# Designing a minibinder for a staphylococcal winged helix-turn-helix transcriptional regulator

Target sequence: QLCNRTLKSKWVLDIIFQLKISSLSFMQLLENIDGINKRILSLTLKKLKNEDIIKLANTEDKKYYLSNYGDTIFLIICELGYWNKENF

Starting binder sequence: MSYDFIIDILFFALPSVVKNVINKYGGIDEDEVKEIAKKKLEKFIDTLVDMKEDDEEDKKKAKKKLYKALKKAIKAVVKEAKEQ

This is the structural model for those sequences.
């Protein structure tokens, strides 16, 4: 079954991909990621922050960005070919 | 330090890894696919654990757990990929 775990991992990877392109606010991430809602995005960002994969900028804009660990995860997923499928 | 989150991410990406190995090396048998995928992912596990842990014993424990989970996941994914 495409279960909540599979969709949850997809949204994690979507967030990492988006934040590699640019630092983004909560509302920008909500707008850019298909199928995610505010509750799920909030929980996912909290988990990613606790895992030190993303950080929240201490600025008025409150934009998220990838940590060094998050950048490394991005590079690994790229090397594995996940984002290099024809539809990406 | 919890690695369940990293395991979930790697397991989600693993079918793509297996397909890429099969496509790149064309005509290799199941055991060769498993070994190549294992080596690729073990190298990345090492990198991630080494960045996250400072203590050498904690590194060994985390790597051992992740390698074990990886071996099981590769076996399942390679079986499914060949059936498609």
């Amino acid at each position: 079954q495409l279960c909540n775990r599979t969709l949850k991992s997809k949204w994690v990877l979507d967030i990492i991909f988006q934040l590699k392109i640019s630092s983004l606010s909560f509302m920008q991430l909500l707008e850019n990621i298909d199928g995610i809602n505010k509750r799920i995005l909030s929980l996912t960002l909290k988990k990613l922050k606790n895992e030190d994969i993303i950080k929240l900028a201490n600025t008025e804009d409150k934009k998220y960005y990838l940590s060094n660990y998050g950048d490394t995860i991005f590079l690994i997923i790229c090397e594995l070919g996940y984002w290099n499928k024809e539809n990406f | 330090m919890s690695y369940d989150f990293i395991i979930d991410i790697l397991f989600f990406a693993l079918p793509s890894v297996v397909k890429n190995v099969i496509n790149k090396y064309g005509g290799i048998d199941e055991d060769e696919v498993k070994e190549i995928a294992k080596k690729k992912l073990e190298k990345f596990i090492d990198t991630l654990v080494d960045m996250k842990e400072d203590d050498e014993e904690d590194k060994k424990k985390a790597k051992k757990k992740l390698y074990k989970a990886l071996k099981k996941a590769i076996k399942a994914v390679v079986k499914e990929a060949k059936e498609q």

All structures and outcomes described here were predicted by computation, not measured.

## Where helices 1 and 2 meet the target

The first design changed F to I at position 12 and N to H at position 20, both in binder helix 1, and was predicted to be neutral. F12 had rested against target T6, S9, K10, L13 and Y82, and isoleucine kept all but K10. Histidine lost the hydrogen bond from N20 to the backbone of target L80. Neither the ring nor that bond seemed essential, and the starting design remained the running best.

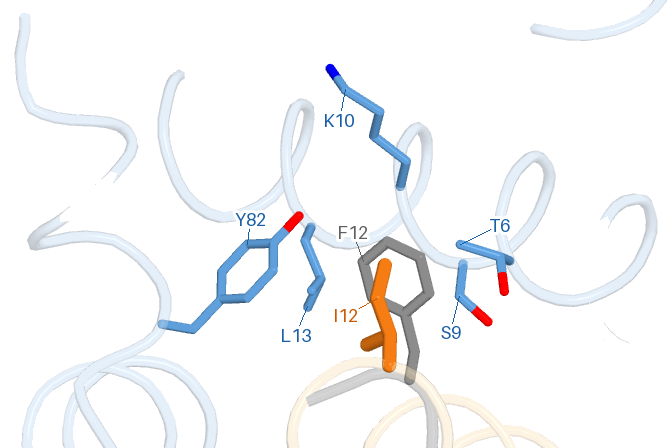
F to I at binder position 12, with the old side chain in gray, the new one in orange, and target T6, S9, K10, L13 and Y82 in blue. Throughout, dashed lines are the polar contacts of just the one model drawn; the description keeps to bonds found in a majority of the models.

Changing A to G at position 13 in helix 1 and K to E at position 52 in helix 2 was predicted to be deleterious. No reliable binding mode emerged. A13 had only grazed target I77 and L80, while K52 had lain against target Y69 and hydrogen-bonded to the backbone of target E51. Glycine can destabilize a helix, and glutamate could repel target E51, so either mutation might have been responsible.

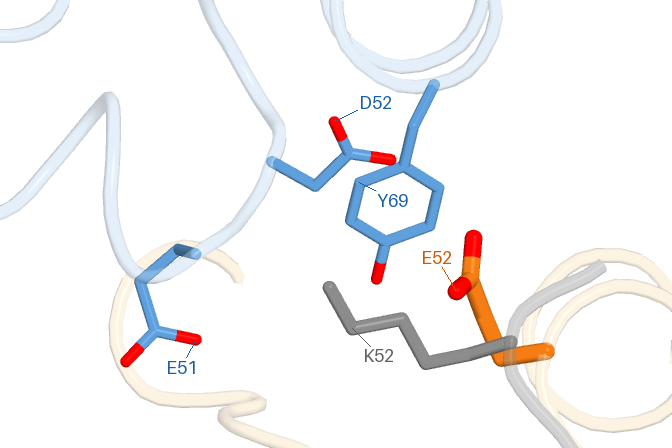
K to E at binder position 52, overlaid on the earlier pose, with target E51, D52 and Y69.

The next design, with F to A at position 12 and F to K at position 44 in helix 2, was predicted to be neutral. Alanine reached only target S9 and L13. Lysine preserved the contacts of F44 with target I76, E79 and L80, as its long hydrocarbon stem allows, and added a salt bridge to E79. One mutation may have offset the other, and neither was kept.

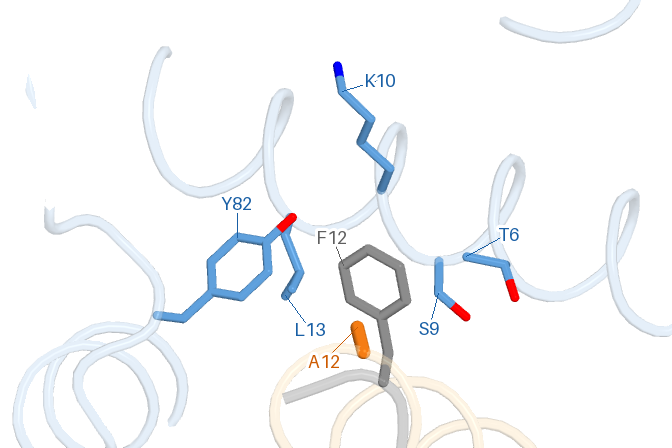
F to A at binder position 12, with target T6, S9, K10, L13 and Y82.

On its own, L to E at position 48 in helix 2 was predicted to be deleterious. The leucine had packed against target Y69 and I76, and with glutamate the binder could not be placed reliably. Pressing a charge against this nonpolar surface probably cost hydration with nothing gained in return.

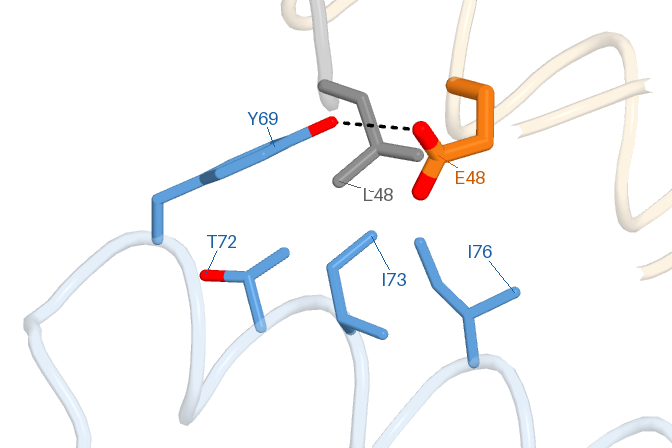
L to E at binder position 48, with target Y69, T72, I73 and I76.

A design pairing F to M at position 12 with L to V at position 48 was predicted to be deleterious. The pose became uncertain although both residues stayed hydrophobic. Since binder position 12 had accepted smaller residues, suspicion fell on valine, which is shorter than leucine and less suited to a helix, but the pair could not be separated.

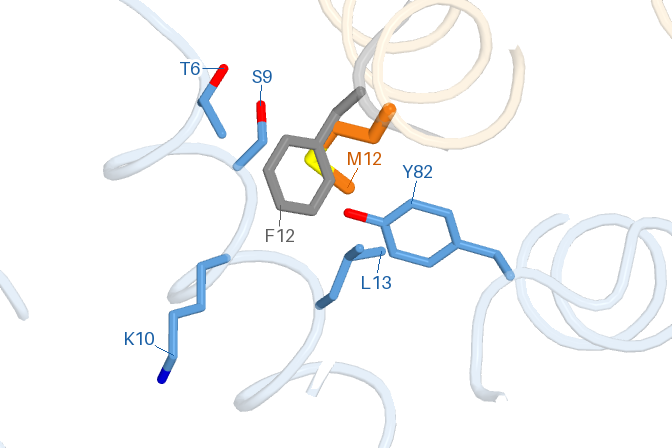
F to M at binder position 12, with target T6, S9, K10, L13 and Y82.

## The binder's N-terminal end and the flanking contacts

Two mutations in helix 1, F to V at position 5 and S to Y at position 16, were together predicted to be beneficial. Valine gave up target V12 but kept target K47, L48, E51 and I53, and gained a backbone hydrogen bond to E51. Binder S2 and D4 also formed hydrogen bonds with that glutamate, suggesting that the smaller side chain let the N-terminus settle closer. Tyrosine packed against target Y82, which serine had hardly reached. Either could have supplied the gain, and this design became the running best.

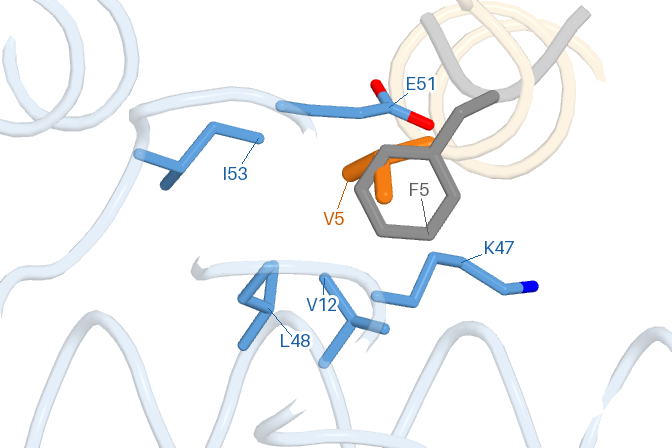
F to V at binder position 5, with target V12, K47, L48, E51 and I53.

The single mutation D to T at position 8 in helix 1 was predicted to be strongly deleterious. D8 had formed salt bridges with target R5 and K47, plus a backbone hydrogen bond to target S9. With uncharged threonine, no dependable pose was found, which suggested that charge pairing helped to position this helix.

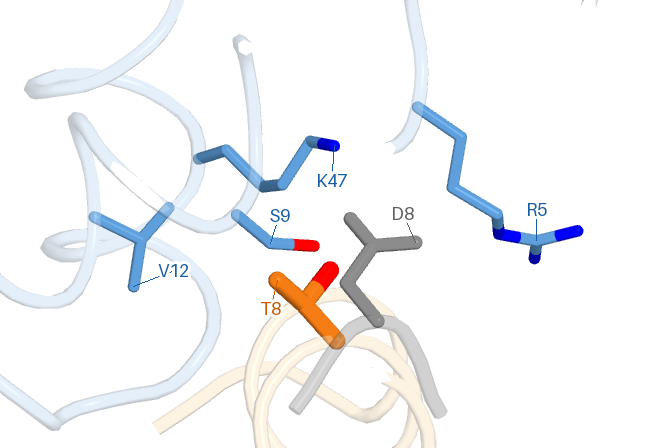
D to T at binder position 8, overlaid on the earlier pose, with target R5, S9, V12 and K47.

For L to F at position 48, the predicted effect was strongly deleterious. Leucine had fitted against target Y69, I73 and I76, whereas phenylalanine left the complex poorly defined. Hydrophobicity alone was apparently not enough, though the contacts did not reveal why this ring failed.

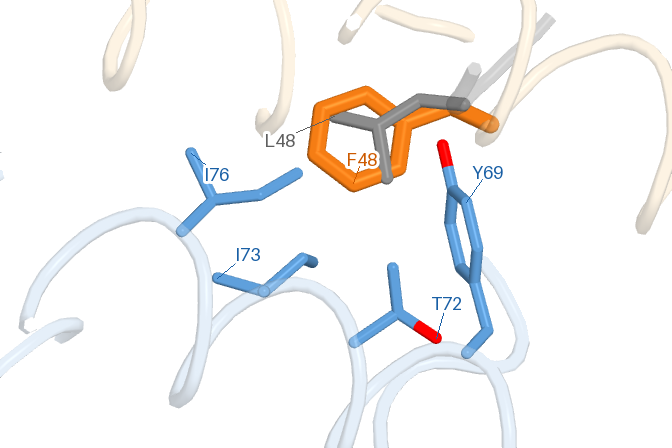
L to F at binder position 48, with target Y69, T72, I73 and I76.

The combination of S to N at position 2, in the N-terminal loop, and K to S at position 40, in helix 2, was predicted to be neutral. Asparagine lost the serine's hydrogen bond to target E51. At the far end of the interface, binder S40 touched target W83, where lysine had only brushed target E79. These peripheral contacts appeared negotiable, and the running best stood.

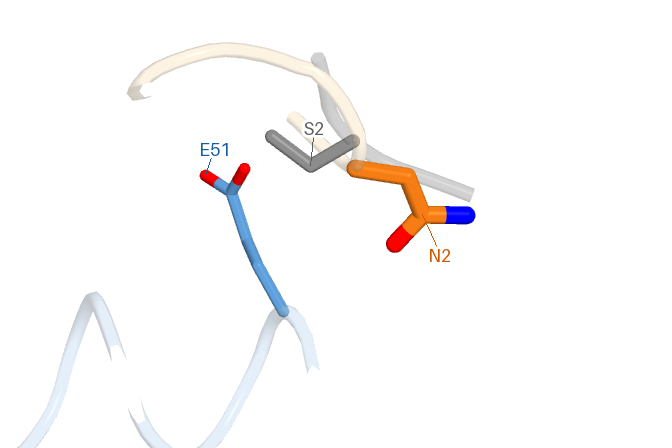
S to N at binder position 2, with target E51.

Changing F to I at position 11 in helix 1 and F to Y at position 44 was predicted to be strongly beneficial. Isoleucine packed against target R5 as phenylalanine had. Tyrosine kept target I76 and E79 but exchanged L80 for L75, and its hydroxyl may suit this border between nonpolar and charged surface. Elsewhere, binder I6 reached target I76 and binder V17 reached target W83 and N84, while contacts with target Y82 were lost. The gain could not be assigned to one mutation, and both entered the running best.

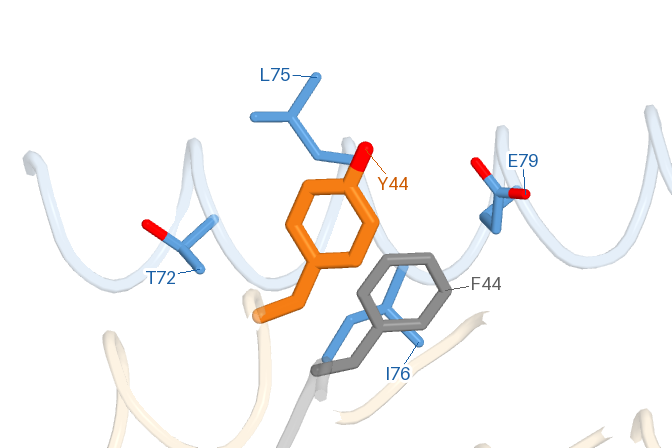
F to Y at binder position 44, with the old binder overlaid on the new pose and target T72, L75, I76 and E79 drawn.

A design with D to M at position 8 and Y to F at position 16 was predicted to be deleterious. Methionine packed against target K8, S9 and V12 but could not replace the salt bridge to target R5. The ring at binder position 16 moved from target N84 to F88. The result again suggested a preference for the aspartate, although the lost tyrosine hydroxyl may have contributed.

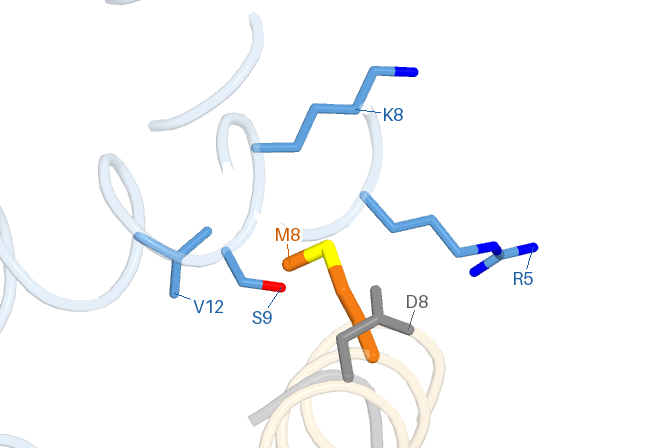
D to M at binder position 8, with target R5, K8, S9 and V12.

## The hydrophobic center and its surroundings

Together, I to K at position 9 in helix 1 and L to H at position 48 were predicted to be strongly deleterious. Binder I9 had sat against target V12, L13 and I77, and binder L48 against target Y69, T72, I73 and I76. The new design had no trustworthy pose, plausibly because both mutations brought polar groups into largely nonpolar surroundings.

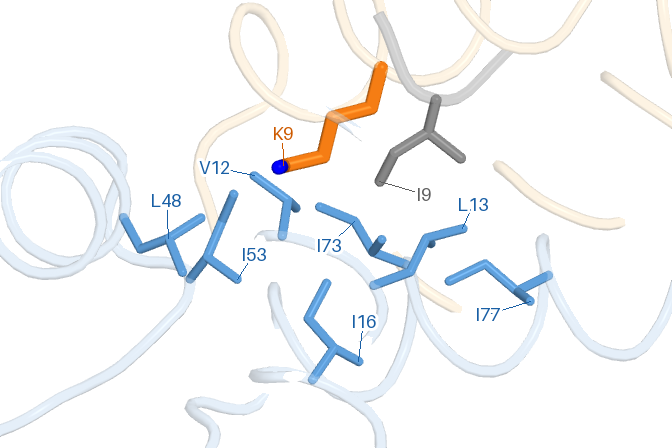
I to K at binder position 9, overlaid on the earlier pose, with target V12, L13, I16, L48, I53, I73 and I77.

In helix 3, E to N at position 83 was predicted to be deleterious. Neither residue made a lasting contact with the target, so local contacts offered no explanation. Binder I6 and V17 lost some packing, and an indirect effect through helix stability or overall charge was possible.

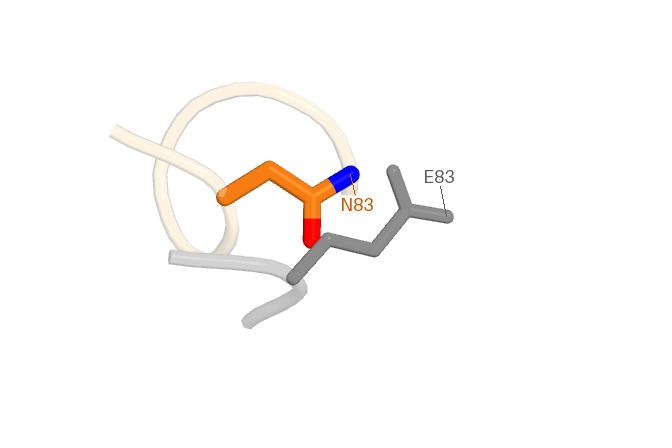
E to N at binder position 83, with the old binder overlaid on the new pose and no target residue near enough to draw.

The design carrying V to I at position 21 in helix 1 and A to V at position 37 in helix 2 was predicted to be neutral. Both original residues had touched target W83, and V21 also target N87, but neither larger replacement held a stable contact. Binder F12 and Y16 regained target Y82, perhaps in compensation. The mutations were not retained.

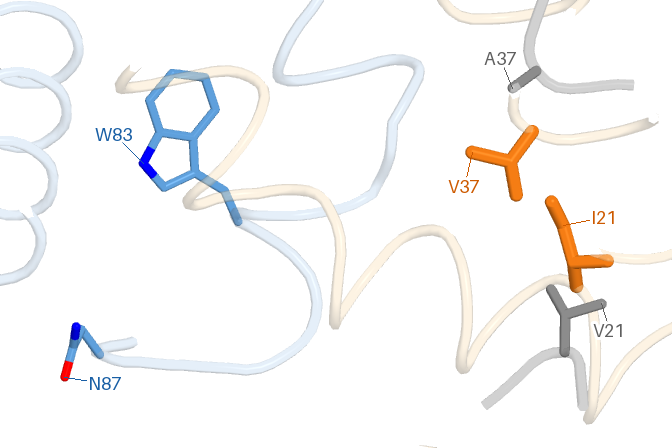
V to I at binder position 21 and A to V at position 37, with target W83 and N87.

A strongly deleterious effect was predicted for I to P at position 6 in helix 1 combined with M to A at position 51 in helix 2. I6 had packed against target I73 and I76, while proline only skimmed target E51, I53 and Y69. Alanine lost the methionine's contacts with target N68 and Y69, and the binder shifted on the target. Both mutations removed packing, and proline, lacking a backbone NH, may also have distorted the helix.

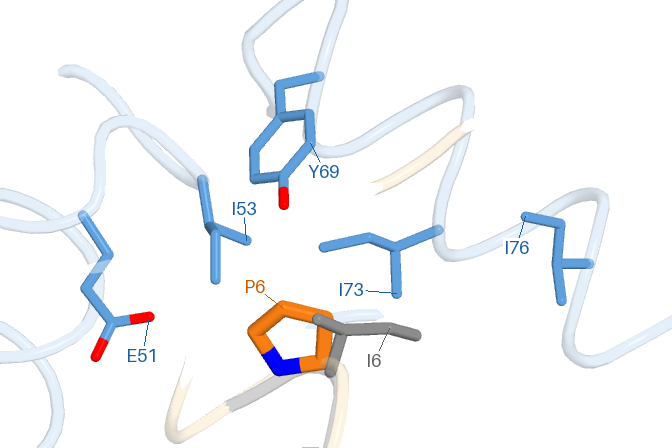
I to P at binder position 6, with target E51, I53, Y69, I73 and I76.

Changing I to F at position 9 and K to I at position 40 was predicted to be strongly deleterious. No convincing pose remained. The ring may have crowded the site that binder I9 filled against target V12, L13 and I77. However, binder K40 had by now packed against target E79 and W83 and formed a salt bridge with target E86, which isoleucine could not make, so the cause was ambiguous.

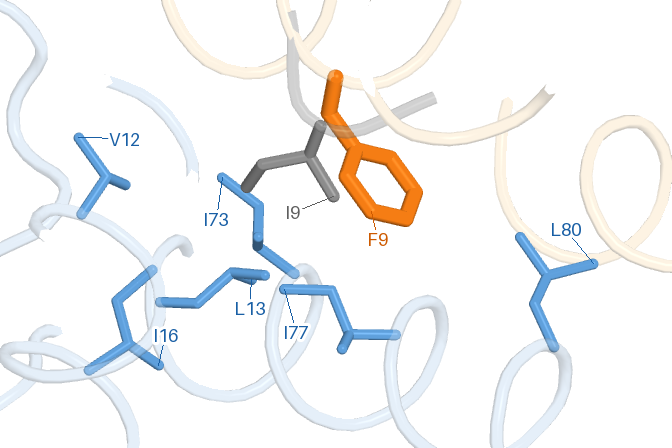
I to F at binder position 9, with target V12, L13, I16, I73, I77 and L80.

With I to V at position 11 and L to Y at position 48, the prediction was neutral. Valine largely withdrew from target R5. Tyrosine kept target Y69, T72 and I73 but lost I76, and binder D8 regained its salt bridge with target K47. A ring could therefore fit here. The contrast with phenylalanine might have reflected the hydroxyl or the other mutations present. The running best was unchanged.

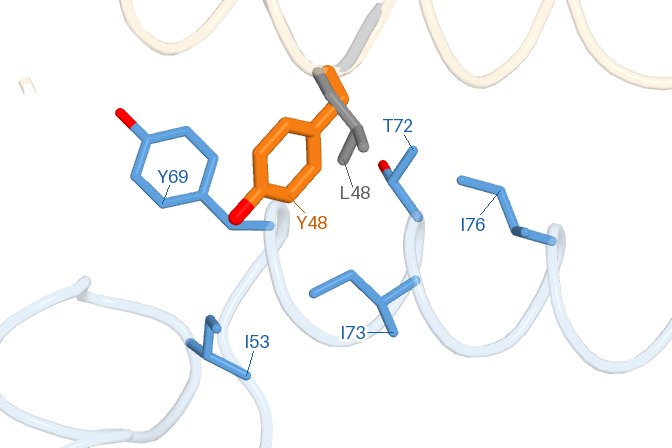
L to Y at binder position 48, with target I53, Y69, T72, I73 and I76.

The lone mutation A to L at position 13 was predicted to be beneficial. Alanine had scarcely reached target L80, whereas leucine packed against target L13, I77 and L80. It probably filled unused hydrophobic space while remaining well suited to a helix. This design became the running best.

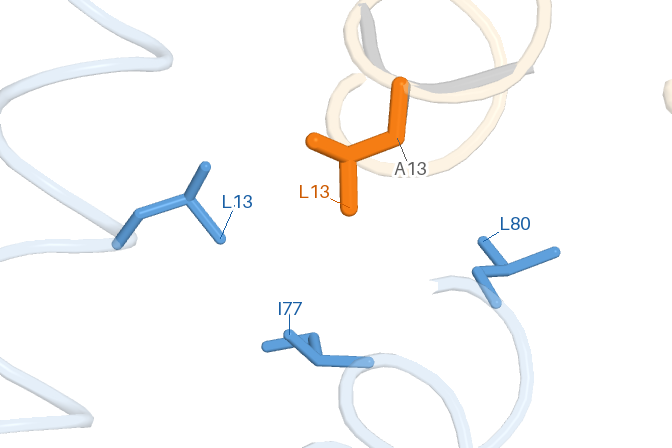
A to L at binder position 13, with target L13, I77 and L80.

Changing D to E at position 4 in helix 1 and L to I at position 41 in helix 2 was predicted to be deleterious. D4 had sat near the like-charged target E51, and glutamate kept that charge while making a backbone hydrogen bond to it. Isoleucine lost the leucine's packing against target E79 and L80, and binder V5, I6 and L13 also lost contacts. Branching near the backbone may have fitted poorly at binder position 41, though that mutation was not tested alone.

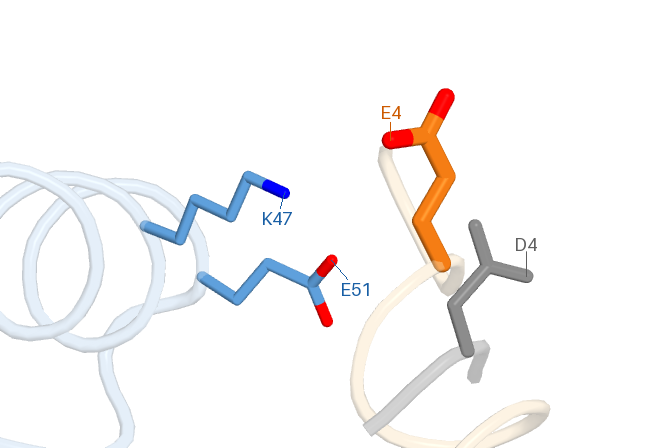
D to E at binder position 4, with target K47 and E51.

## The interface as a whole

The best design overall carried F to V at position 5, F to I at position 11, A to L at position 13, S to Y at position 16 and F to Y at position 44. It was predicted to be far better than the starting design, with a confidently modelled interface.

Final binder sequence: MSYDVIIDILIFLLPYVVKNVINKYGGIDEDEVKEIAKKKLEKYIDTLVDMKEDDEEDKKKAKKKLYKALKKAIKAVVKEAKEQ

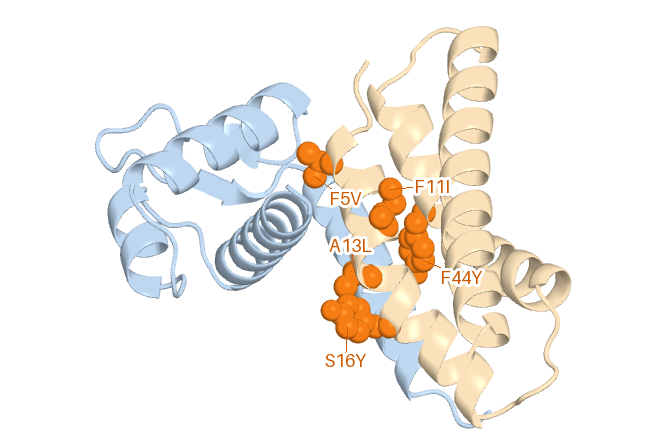
The final complex, with the target in pale blue, the binder in pale orange and the side chains that differ from the start as orange spheres.

The predictions favored two binder helices covering the target's hydrophobic surface with well-fitted, mostly aliphatic side chains. In helix 1, binder I6, I9 and L13 together covered target V12, L13, I73, I76, I77 and L80, with leucine at position 13 the one gain traced to a single mutation. In helix 2, binder L41 met target L80, and binder L48 and M51 lay against target Y69. Binder position 48 was selective: leucine was retained and tyrosine tolerated, but glutamate and phenylalanine were disfavored.

Around this center, the predictions favored aspartate at binder position 8, near target R5. They also favored valine at 5 with tyrosine at 16, and isoleucine at 11 with tyrosine at 44, though only as pairs. Binder position 12 and the contacts around target W83 appeared more forgiving.

The predictions argued against removing the charge at binder position 8 or adding one at 48. With less certainty, because the mutations came in pairs, they also argued against lysine or phenylalanine at binder position 9, proline at 6, glycine at 13, isoleucine at 41, alanine at 51 and glutamate at 52.